# Reading an Arginine-Rich Epitope: An Antibody Against Holliday Junction Resolvase

One arginine gives this site its character. It sits on an exposed loop, where both antibody chains reach it, and its long side chain offers a positive charge at the tip and a flat surface for packing. More arginines line the neighbouring helix, so the antibody faces a strongly basic surface broken by a few acidic and greasy spots.

The target is Holliday junction resolvase, an enzyme that cuts four-way DNA junctions. The binder is an antibody Fv, a heavy-chain and a light-chain variable domain. Structures and outcomes alike are computed here; nothing has been measured. Residues are numbered sequentially along each chain as shown, not by an antibody scheme.

Target: MKRSFNRDEFVGSLDSRQKGARYERELARKFRAEGYDARRGQQYCGANGDADVVGLPGIHVEAKRVDRLQLQNAMDQAVRDARPGELPAVFHRKNNCKTLVTMRIDDWFKIYREWEAGNEVD

Starting design: VH: QVQLQESGPGLVQPSQSLSITCTVSGFSLTSFSVHWVRQSPGKGLEWLGVITNNGKPFYNAAFISRLSISKDNSKSQVFFKMNSLQTNDTAIYFCVRPKQGSPSFAYWGQGTLVTVSA VL: DVLMTQTPLSLPVSLGDQASISCRSSQTLLLDGKTNLLEWYLQKPGQSPKLLIYKGSNRFSGVPDRFSGSGSGTDFTLKISRVEAADLGVYYCFQLYDDPYTFGGGTKLEIK

The two are predicted to dock like this:
């Protein structure tokens, strides 16, 4: 197995930044289809600290469009960047795959308990 | 009752700035975004931008160099400012709120006519 | 920007007629093969626009069932099965697929 010849050249490439921006637009569209007034968090690429997609109440969205995701690193970033009271979530997709959402288990249970309680209404 | 009402200057001279205040009632600006749309004879309906519930503005790229949107949550007011007006900026300006649970524009103000006349 | 093209520009009808209004977008509005991010609005004279149809074909609350939206992707149609006086005004299609959001140029529904 051969390593990539120059890992730093793959990480900062302009193609990678454009791919990320396209994914953020894709997520914003999905959120709008789900009923949220969502859009990309920045009008310029390369924003620091802000959610990659805004308009999903109570959730800090980190968007990752990569084939080999370092998931714990992405999750740690989402935790650092989330505002107080927000639940950090990583939305991520590989080539030819559907988007997955990753959350910390305690945060997931905050959502699950609300969903479960709503089902008891009947 | 959800209501939005625009208050603007009516008449503006070319090269001057436009300021419009949208006063809202029946909902909190901390819970909903407010959009701005204008309607002109030349270009019909145009989306200009939005201010989110958290107070972050986003603009149509065609207007970003001269448009500023802000708000005061405690006064239930959204502020629209556009610089360097020209005659083709003559339009009815609306503030608009999405429906709860949807991005659709369910609640519109009555609109305020702004005429830019040399 | 997504260009939204409506035809016709003006549509004269008699009351009771069926009316059909077309909207074409410069790119697909269909998300994931499932959801069209396309809406229809009616602006009656002297009023603000009002939402009629969302997601291409869903009637908003209180909209009569004589209004129907159809089409997908880049080609959309609004039909009114029996035009009433209250239906007169300008109809706009609207896309929220890409930023900036854009409207069609409008179709004026008016009496012959």

The central arginine is target Arg39. In the starting model, light-chain Asp99 forms a salt bridge with it, while heavy-chain Val50 and Phe58 pack against it. Light-chain Asp98 pairs with target Arg29, and light-chain Leu37 packs on Arg29 and Ala33. Heavy-chain Ser33 and His35 hydrogen-bond to target Asp37, the acidic exception. Each round below mutates the current lead, which is replaced only when a variant is predicted to be better.

## Heavy-chain Asn54Thr + light-chain Asp99Glu

This pair is predicted to bind better than the starting design and becomes the current lead. In CDR-L3, Asp99 makes a salt bridge with target Arg39; Glu99 keeps it and also packs along the arginine. The longer acid probably suits this long, positive partner. In CDR-H2, Asn54 only grazes target Arg83, and Thr54 makes no steady contact. The round cannot separate the two contributions, and some light-chain contacts are lost: Leu96 packing on Arg32 and the Tyr101 hydrogen bond to Arg39.

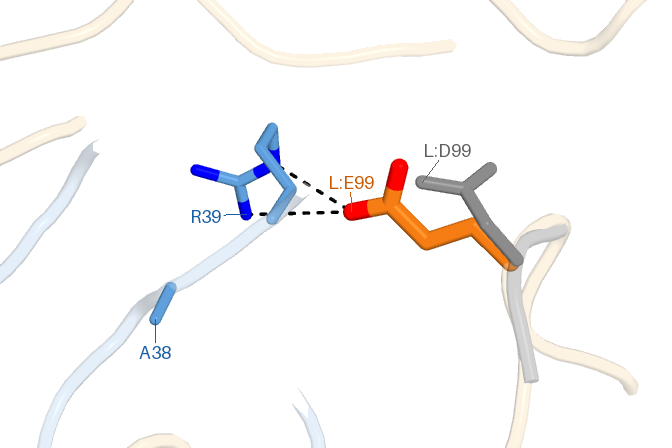
Light-chain Asp99Glu beside target Ala38 and Arg39, with the old side chain in gray, the new one in orange and the target in blue. Only one of the repeated predictions is pictured each time, with dashes for its possible hydrogen bonds; the text follows the consensus of the predictions, so the two can differ.

## Heavy-chain Tyr59Trp + light-chain Leu31Phe

Predicted affinity decreases, and the lead stands. In CDR-H2, residue 59 keeps its backbone hydrogen bond to target Gln43, but Trp59 loses the packing that Tyr59 has on Tyr44. Heavy-chain Ile64 also comes away from Gln43. In CDR-L1, Phe31 still packs on Arg29 and Lys30 and adds Ala33. The losses lie on the heavy-chain side, which hints at Tyr59Trp as the problem, but the mutations are not tested apart.

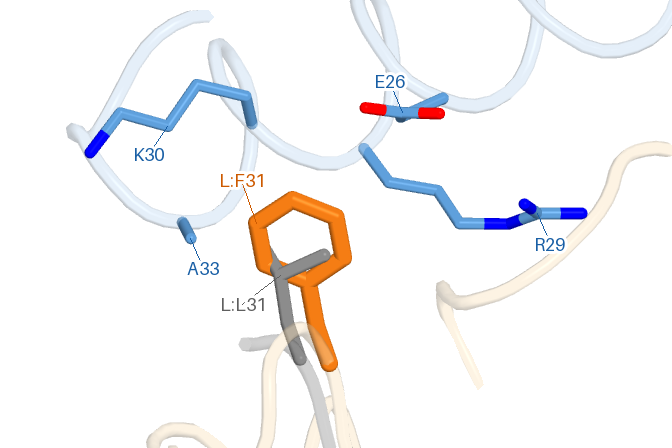
Light-chain Leu31Phe near target Glu26, Arg29, Lys30 and Ala33.

## Heavy-chain Gly101Phe

This variant scores level with the current lead, so nothing is carried forward. Gly101, in CDR-H3, lies at the edge of target Gly35 with hardly any contact, and Phe101 does no more. A large aromatic ring that finds no new partner would be expected to change little.

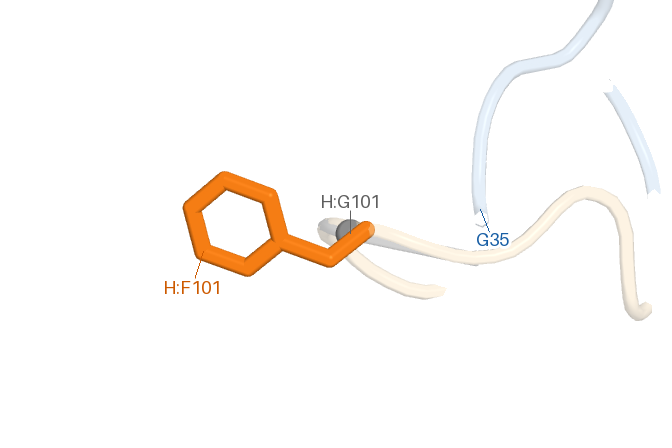
Heavy-chain Gly101Phe near target Gly35.

## Heavy-chain Phe58Tyr + light-chain Asp32Leu

The double mutant is a far poorer predicted binder than the current lead. Phe58, in CDR-H2, packs on target Arg39, Gly41, Gln43 and Val54, a broad set of contacts. Asp32, in CDR-L1, makes only marginal contact with Lys30. The model finds no trustworthy placement for the variant, so its new contacts cannot be read. Tyr58 adds a polar group to a greasy contact and Leu32 removes a negative charge near a lysine; either might hurt.

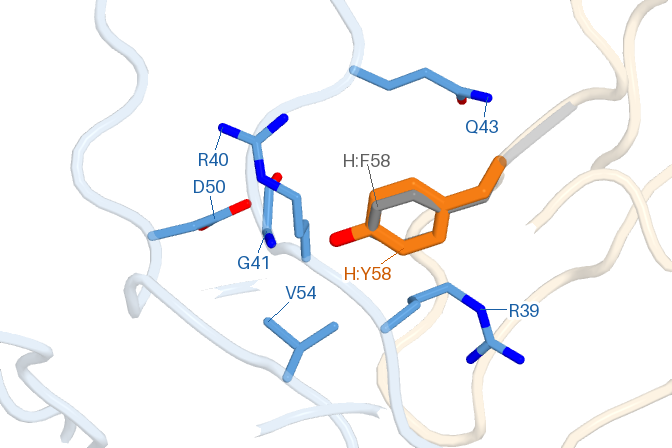
Heavy-chain Phe58Tyr, with the variant laid onto the earlier design's pose, near target Arg39, Arg40, Gly41, Gln43, Asp50 and Val54.

## Light-chain Leu37Ala + light-chain Asp98Tyr

Predicted affinity decreases sharply. Leu37, in CDR-L1, packs on target Arg29 and Ala33, and Asp98, in CDR-L3, forms a salt bridge with the same Arg29. The variant has no reliable pose. Ala37 offers less greasy surface and Tyr98 has no charge to pair with the arginine, so both halves of the grip on Arg29 are plausibly weakened. How the loss divides between them is unknown.

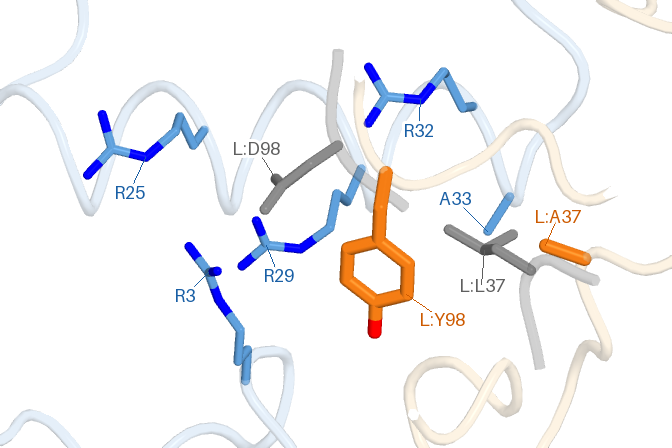
Light-chain Leu37Ala and Asp98Tyr near target Arg3, Arg25, Arg29, Arg32 and Ala33.

## Light-chain Tyr97Trp

Made alone, this mutation is predicted to bind better, and Trp97 joins Thr54 and Glu99 in the current lead. Residue 97, in CDR-L3, makes backbone hydrogen bonds to target Arg29 and Arg32 and packs its side chain on Arg29. All of these contacts persist after the change. The likely gain is in the quality of the packing, since tryptophan lays a larger aromatic surface against the arginine.

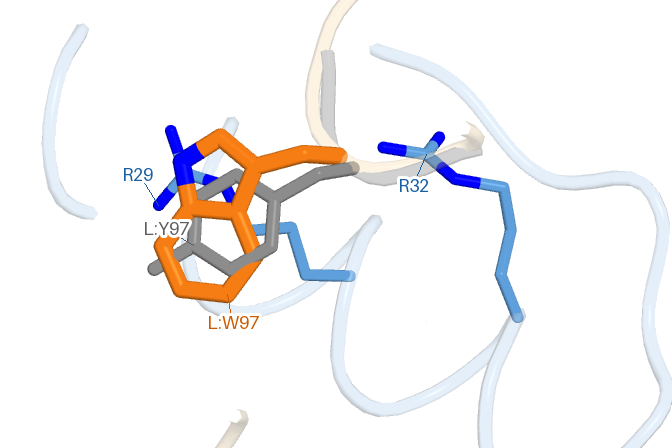
Light-chain Tyr97Trp near target Arg29 and Arg32.

## Heavy-chain Lys56Tyr + heavy-chain Phe58Pro

This CDR-H2 pair scores far below the current lead. Lys56 hydrogen-bonds to the backbone of target Gly41 and forms a salt bridge with Asp50. Tyr56 instead packs on and hydrogen-bonds to both Asp50 and Arg83. Pro58, however, keeps none of the packing Phe58 has on Arg39, Gly41, Gln43 and Val54, and the backbone hydrogen bond from neighbouring Tyr59 to Gln43 disappears. Losing the aromatic side chain is the likelier cause, though Tyr56 is not cleared.

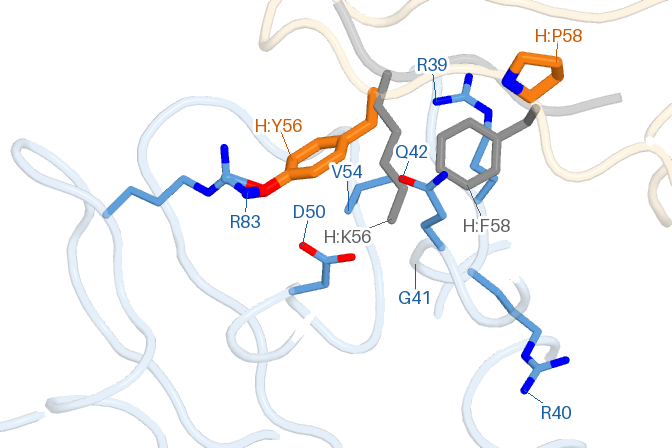
Heavy-chain Lys56Tyr and Phe58Pro near target Arg39, Arg40, Gly41, Gln42, Asp50, Val54 and Arg83.

## Heavy-chain Lys56Ser

Predicted affinity stays about the same, and the lead keeps Lys56. The lysine's hydrogen bond to the Gly41 backbone and its salt bridge with target Asp50 both vanish, leaving Ser56 with a marginal touch on Arg83. The lysine's charge therefore seems to add little here, perhaps because an exposed salt bridge gains little over contact with water.

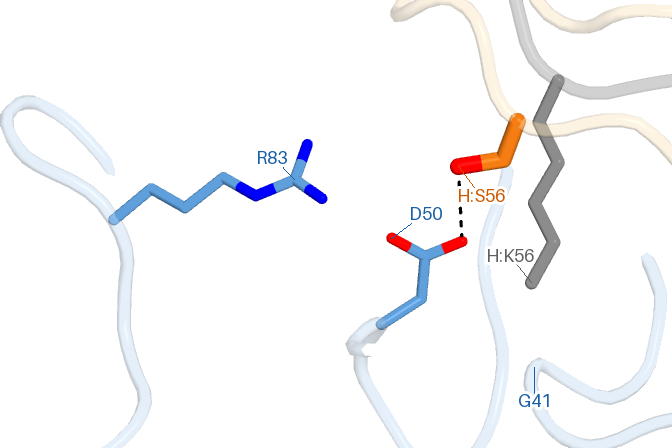
Heavy-chain Lys56Ser near target Gly41, Asp50 and Arg83.

## Heavy-chain Ser33Arg + heavy-chain Gly101Arg

The two arginines together make a far poorer predicted binder. Ser33, in CDR-H1, hydrogen-bonds to target Asp37, while Gly101 sits beside Gly35 with little contact. No dependable pose emerges for the variant. Although Arg33 might have paired with Asp37, two added positive charges probably fit badly against so basic a surface. The round does not show which one matters more.

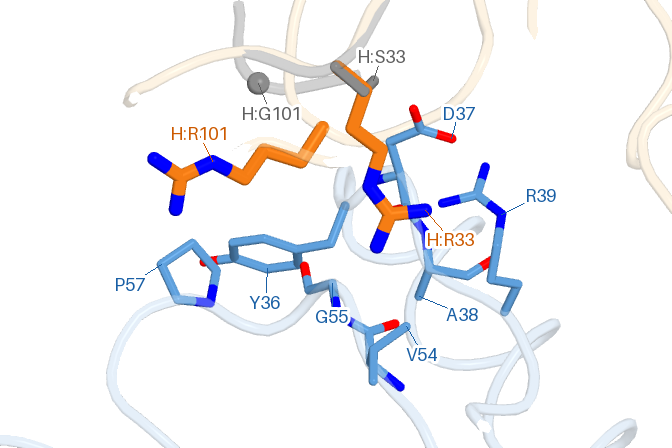
Heavy-chain Ser33Arg and Gly101Arg, with the variant laid onto the earlier design's pose, near target Tyr36, Asp37, Ala38, Arg39, Val54, Gly55 and Pro57.

## Light-chain Leu37Gly + light-chain Glu99Gln

The current lead remains well ahead: this pair is predicted to bind far worse. Gly37 loses the packing of Leu37 on target Arg29 and Ala33. Gln99 still packs on Arg39, but being neutral it cannot keep the salt bridge. Light-chain Leu31 and Asp32 gain packing on Ala33, and Leu31 also on Arg32, yet Leu31 leaves Lys30, Trp97 loses its backbone bond to Arg29, and heavy-chain Phe58 loses Gln43. Lost greasy surface and lost charge may both contribute.

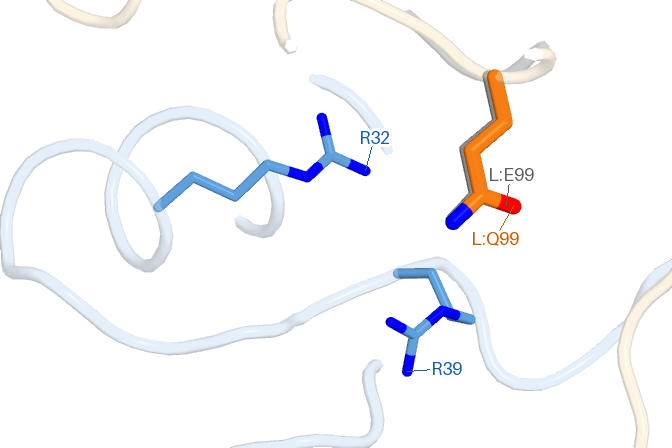
Light-chain Glu99Gln near target Arg32 and Arg39.

## Heavy-chain Gly101Ala

This small change scores far below the current lead. Ala101 actually gains contacts, packing on target Tyr36 and forming a backbone-backbone hydrogen bond with Asp37, while heavy-chain Ile64 loses its packing on Tyr44. The contacts do not explain so large a drop. Nor does size, since the much bulkier Phe101 leaves the prediction unchanged.

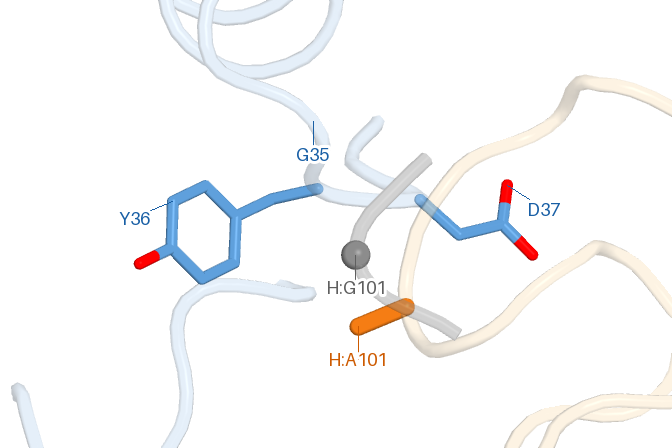
Heavy-chain Gly101Ala, with the old binder laid onto the new pose, near target Gly35, Tyr36 and Asp37.

## Heavy-chain Val50Asp

Predicted affinity falls a long way with this single mutation. Val50, in CDR-H2, packs on target Arg39. Asp50 of the heavy chain gains a salt bridge with that arginine but also places its negative charge close to target Asp37. Repulsion between the two acids is the probable cost, and the new salt bridge does not make up for it.

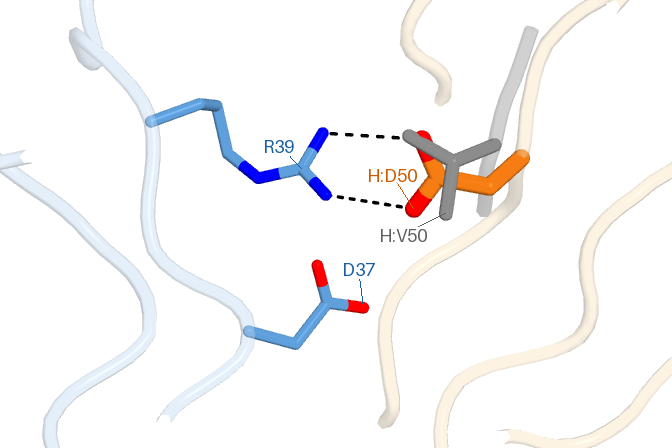
Heavy-chain Val50Asp near target Asp37 and Arg39.

## Light-chain Leu31Gln + light-chain Leu96Asp

The pair is predicted to bind far worse than the current lead. Leu31, in CDR-L1, packs on target Arg29 and Lys30; Leu96, in CDR-L3, contributes a backbone hydrogen bond to Arg32. The variant's pose is too uncertain to show what replaces them. Both mutations swap a greasy side chain for a polar or charged one, which may cost packing, but the round leaves their shares open.

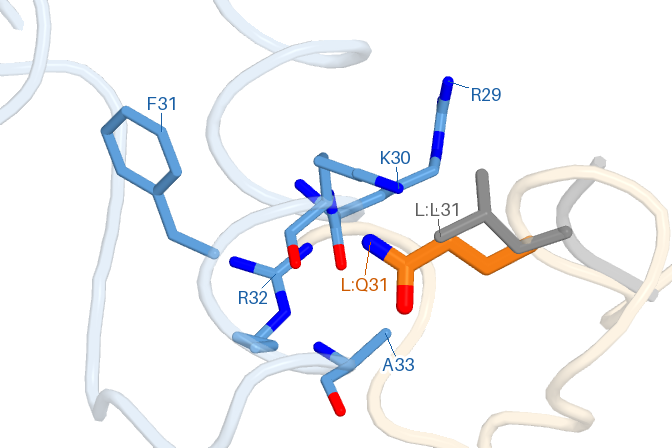
Light-chain Leu31Gln, with the variant laid onto the earlier design's pose, near target Arg29, Lys30, Phe31, Arg32 and Ala33.

## Heavy-chain Ser33Asn + heavy-chain Thr52Ile

Together these mutations make a better predicted binder, and both enter the current lead. Ser33 has one hydrogen bond to target Asp37; Asn33 bonds to that residue's side chain and backbone. In CDR-H2, Thr52 just brushes Arg39, whereas Ile52 packs on Val54, a natural match of greasy surfaces. Heavy-chain Thr54 now packs on Arg83 too. The credit stays shared.

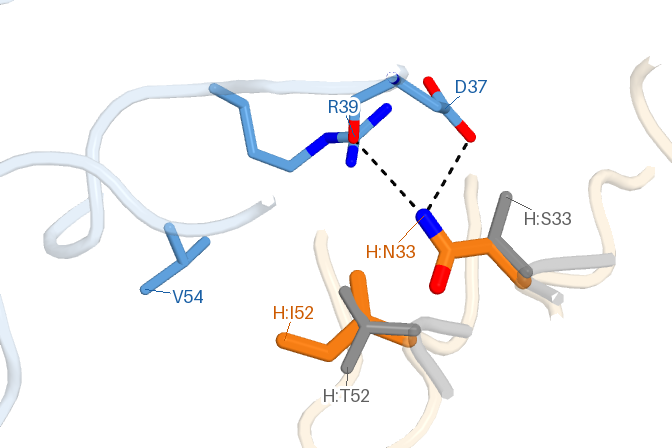
Heavy-chain Ser33Asn and Thr52Ile near target Asp37, Arg39 and Val54.

## Heavy-chain Lys56Ser + light-chain Phe60Ala

The prediction hardly moves, so the lead is retained. Ser56 gives up the lysine's bond to the Gly41 backbone and its salt bridge, but hydrogen-bonds to target Asp50. Heavy-chain Ile64 gains packing on Gln43. In CDR-L2, residue 60 has no steady target contact before or after, so its neutrality is unsurprising.

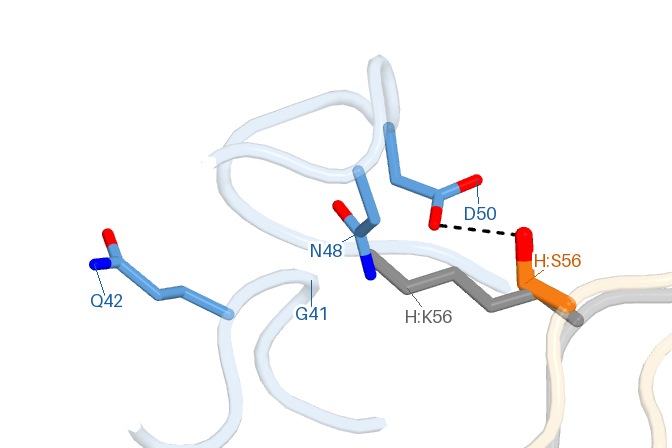
Heavy-chain Lys56Ser near target Gly41, Gln42, Asn48 and Asp50.

## Heavy-chain Lys56Ser + light-chain Leu96Asn

This combination is a poorer predicted binder than the current lead. Ser56 again hydrogen-bonds to target Asp50. Asn96 keeps the backbone hydrogen bond to Arg32 and even packs on it, but heavy-chain Val50 loses its packing on Arg39 and Phe58 loses Val54. Because Lys56Ser is close to neutral in both earlier rounds, Leu96Asn is the likelier cause, though its own contacts do not show why.

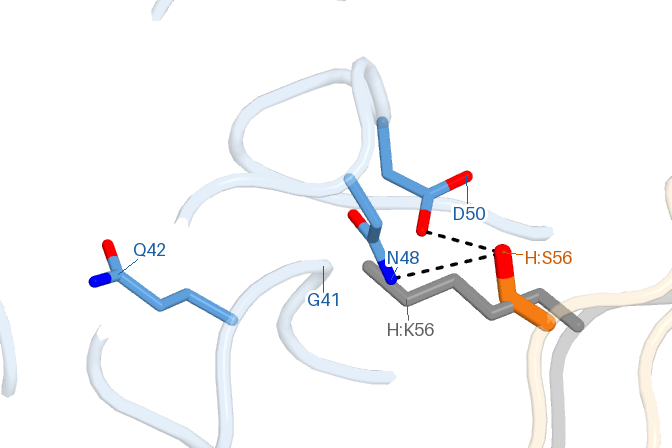
Heavy-chain Lys56Ser, in the variant that also carries light-chain Leu96Asn, near target Gly41, Gln42, Asn48 and Asp50.

## The final design

The best design carries heavy-chain Ser33Asn, Thr52Ile and Asn54Thr with light-chain Tyr97Trp and Asp99Glu. It scores far above the starting design, on a modelled interface that merits moderate confidence.

Final design: VH: QVQLQESGPGLVQPSQSLSITCTVSGFSLTSFNVHWVRQSPGKGLEWLGVIINTGKPFYNAAFISRLSISKDNSKSQVFFKMNSLQTNDTAIYFCVRPKQGSPSFAYWGQGTLVTVSA VL: DVLMTQTPLSLPVSLGDQASISCRSSQTLLLDGKTNLLEWYLQKPGQSPKLLIYKGSNRFSGVPDRFSGSGSGTDFTLKISRVEAADLGVYYCFQLWDEPYTFGGGTKLEIK

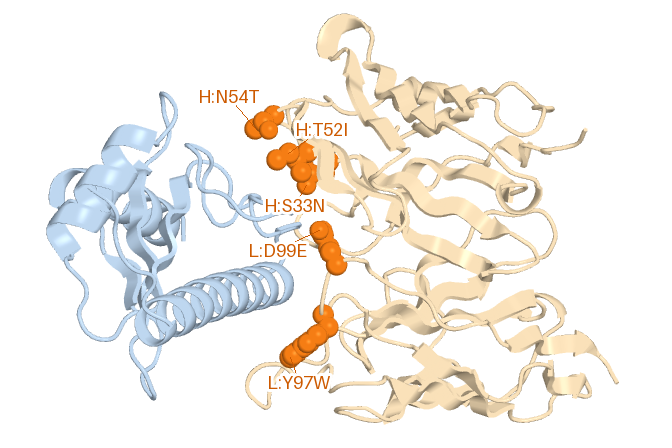
The whole final complex, with the target in pale blue, the binder in pale orange and the side chains that differ from the start as orange spheres.

## What this target wants from a binder

The predictions favor acids and aromatics against the arginines. On the light chain, position 99 suits a glutamate that both pairs with and packs on Arg39, position 98 an aspartate facing Arg29, and position 97 a tryptophan. Only the last is supported by a mutation tested alone. Leucine looks valuable at light-chain 37, where alanine and glycine both appear in far worse pairs, and at 96, where asparagine and aspartate also fare badly in company.

On the heavy chain, phenylalanine at 58 anchors the packing around Arg39; tyrosine and proline there both belong to much weaker pairs. Asparagine at 33, facing Asp37, and isoleucine at 52, against Val54, are favored together. Position 50 should stay greasy, because an acid there sits too near Asp37. Position 56 tolerates serine, so it is a poor place to look for large gains.

The predictions advise against extra positive charge facing this basic surface and against giving up the acids that meet Arg29 and Arg39. Heavy-chain 101 is best left as glycine, with no simple rule to offer: phenylalanine is neutral there, alanine is costly, and the contacts do not say why.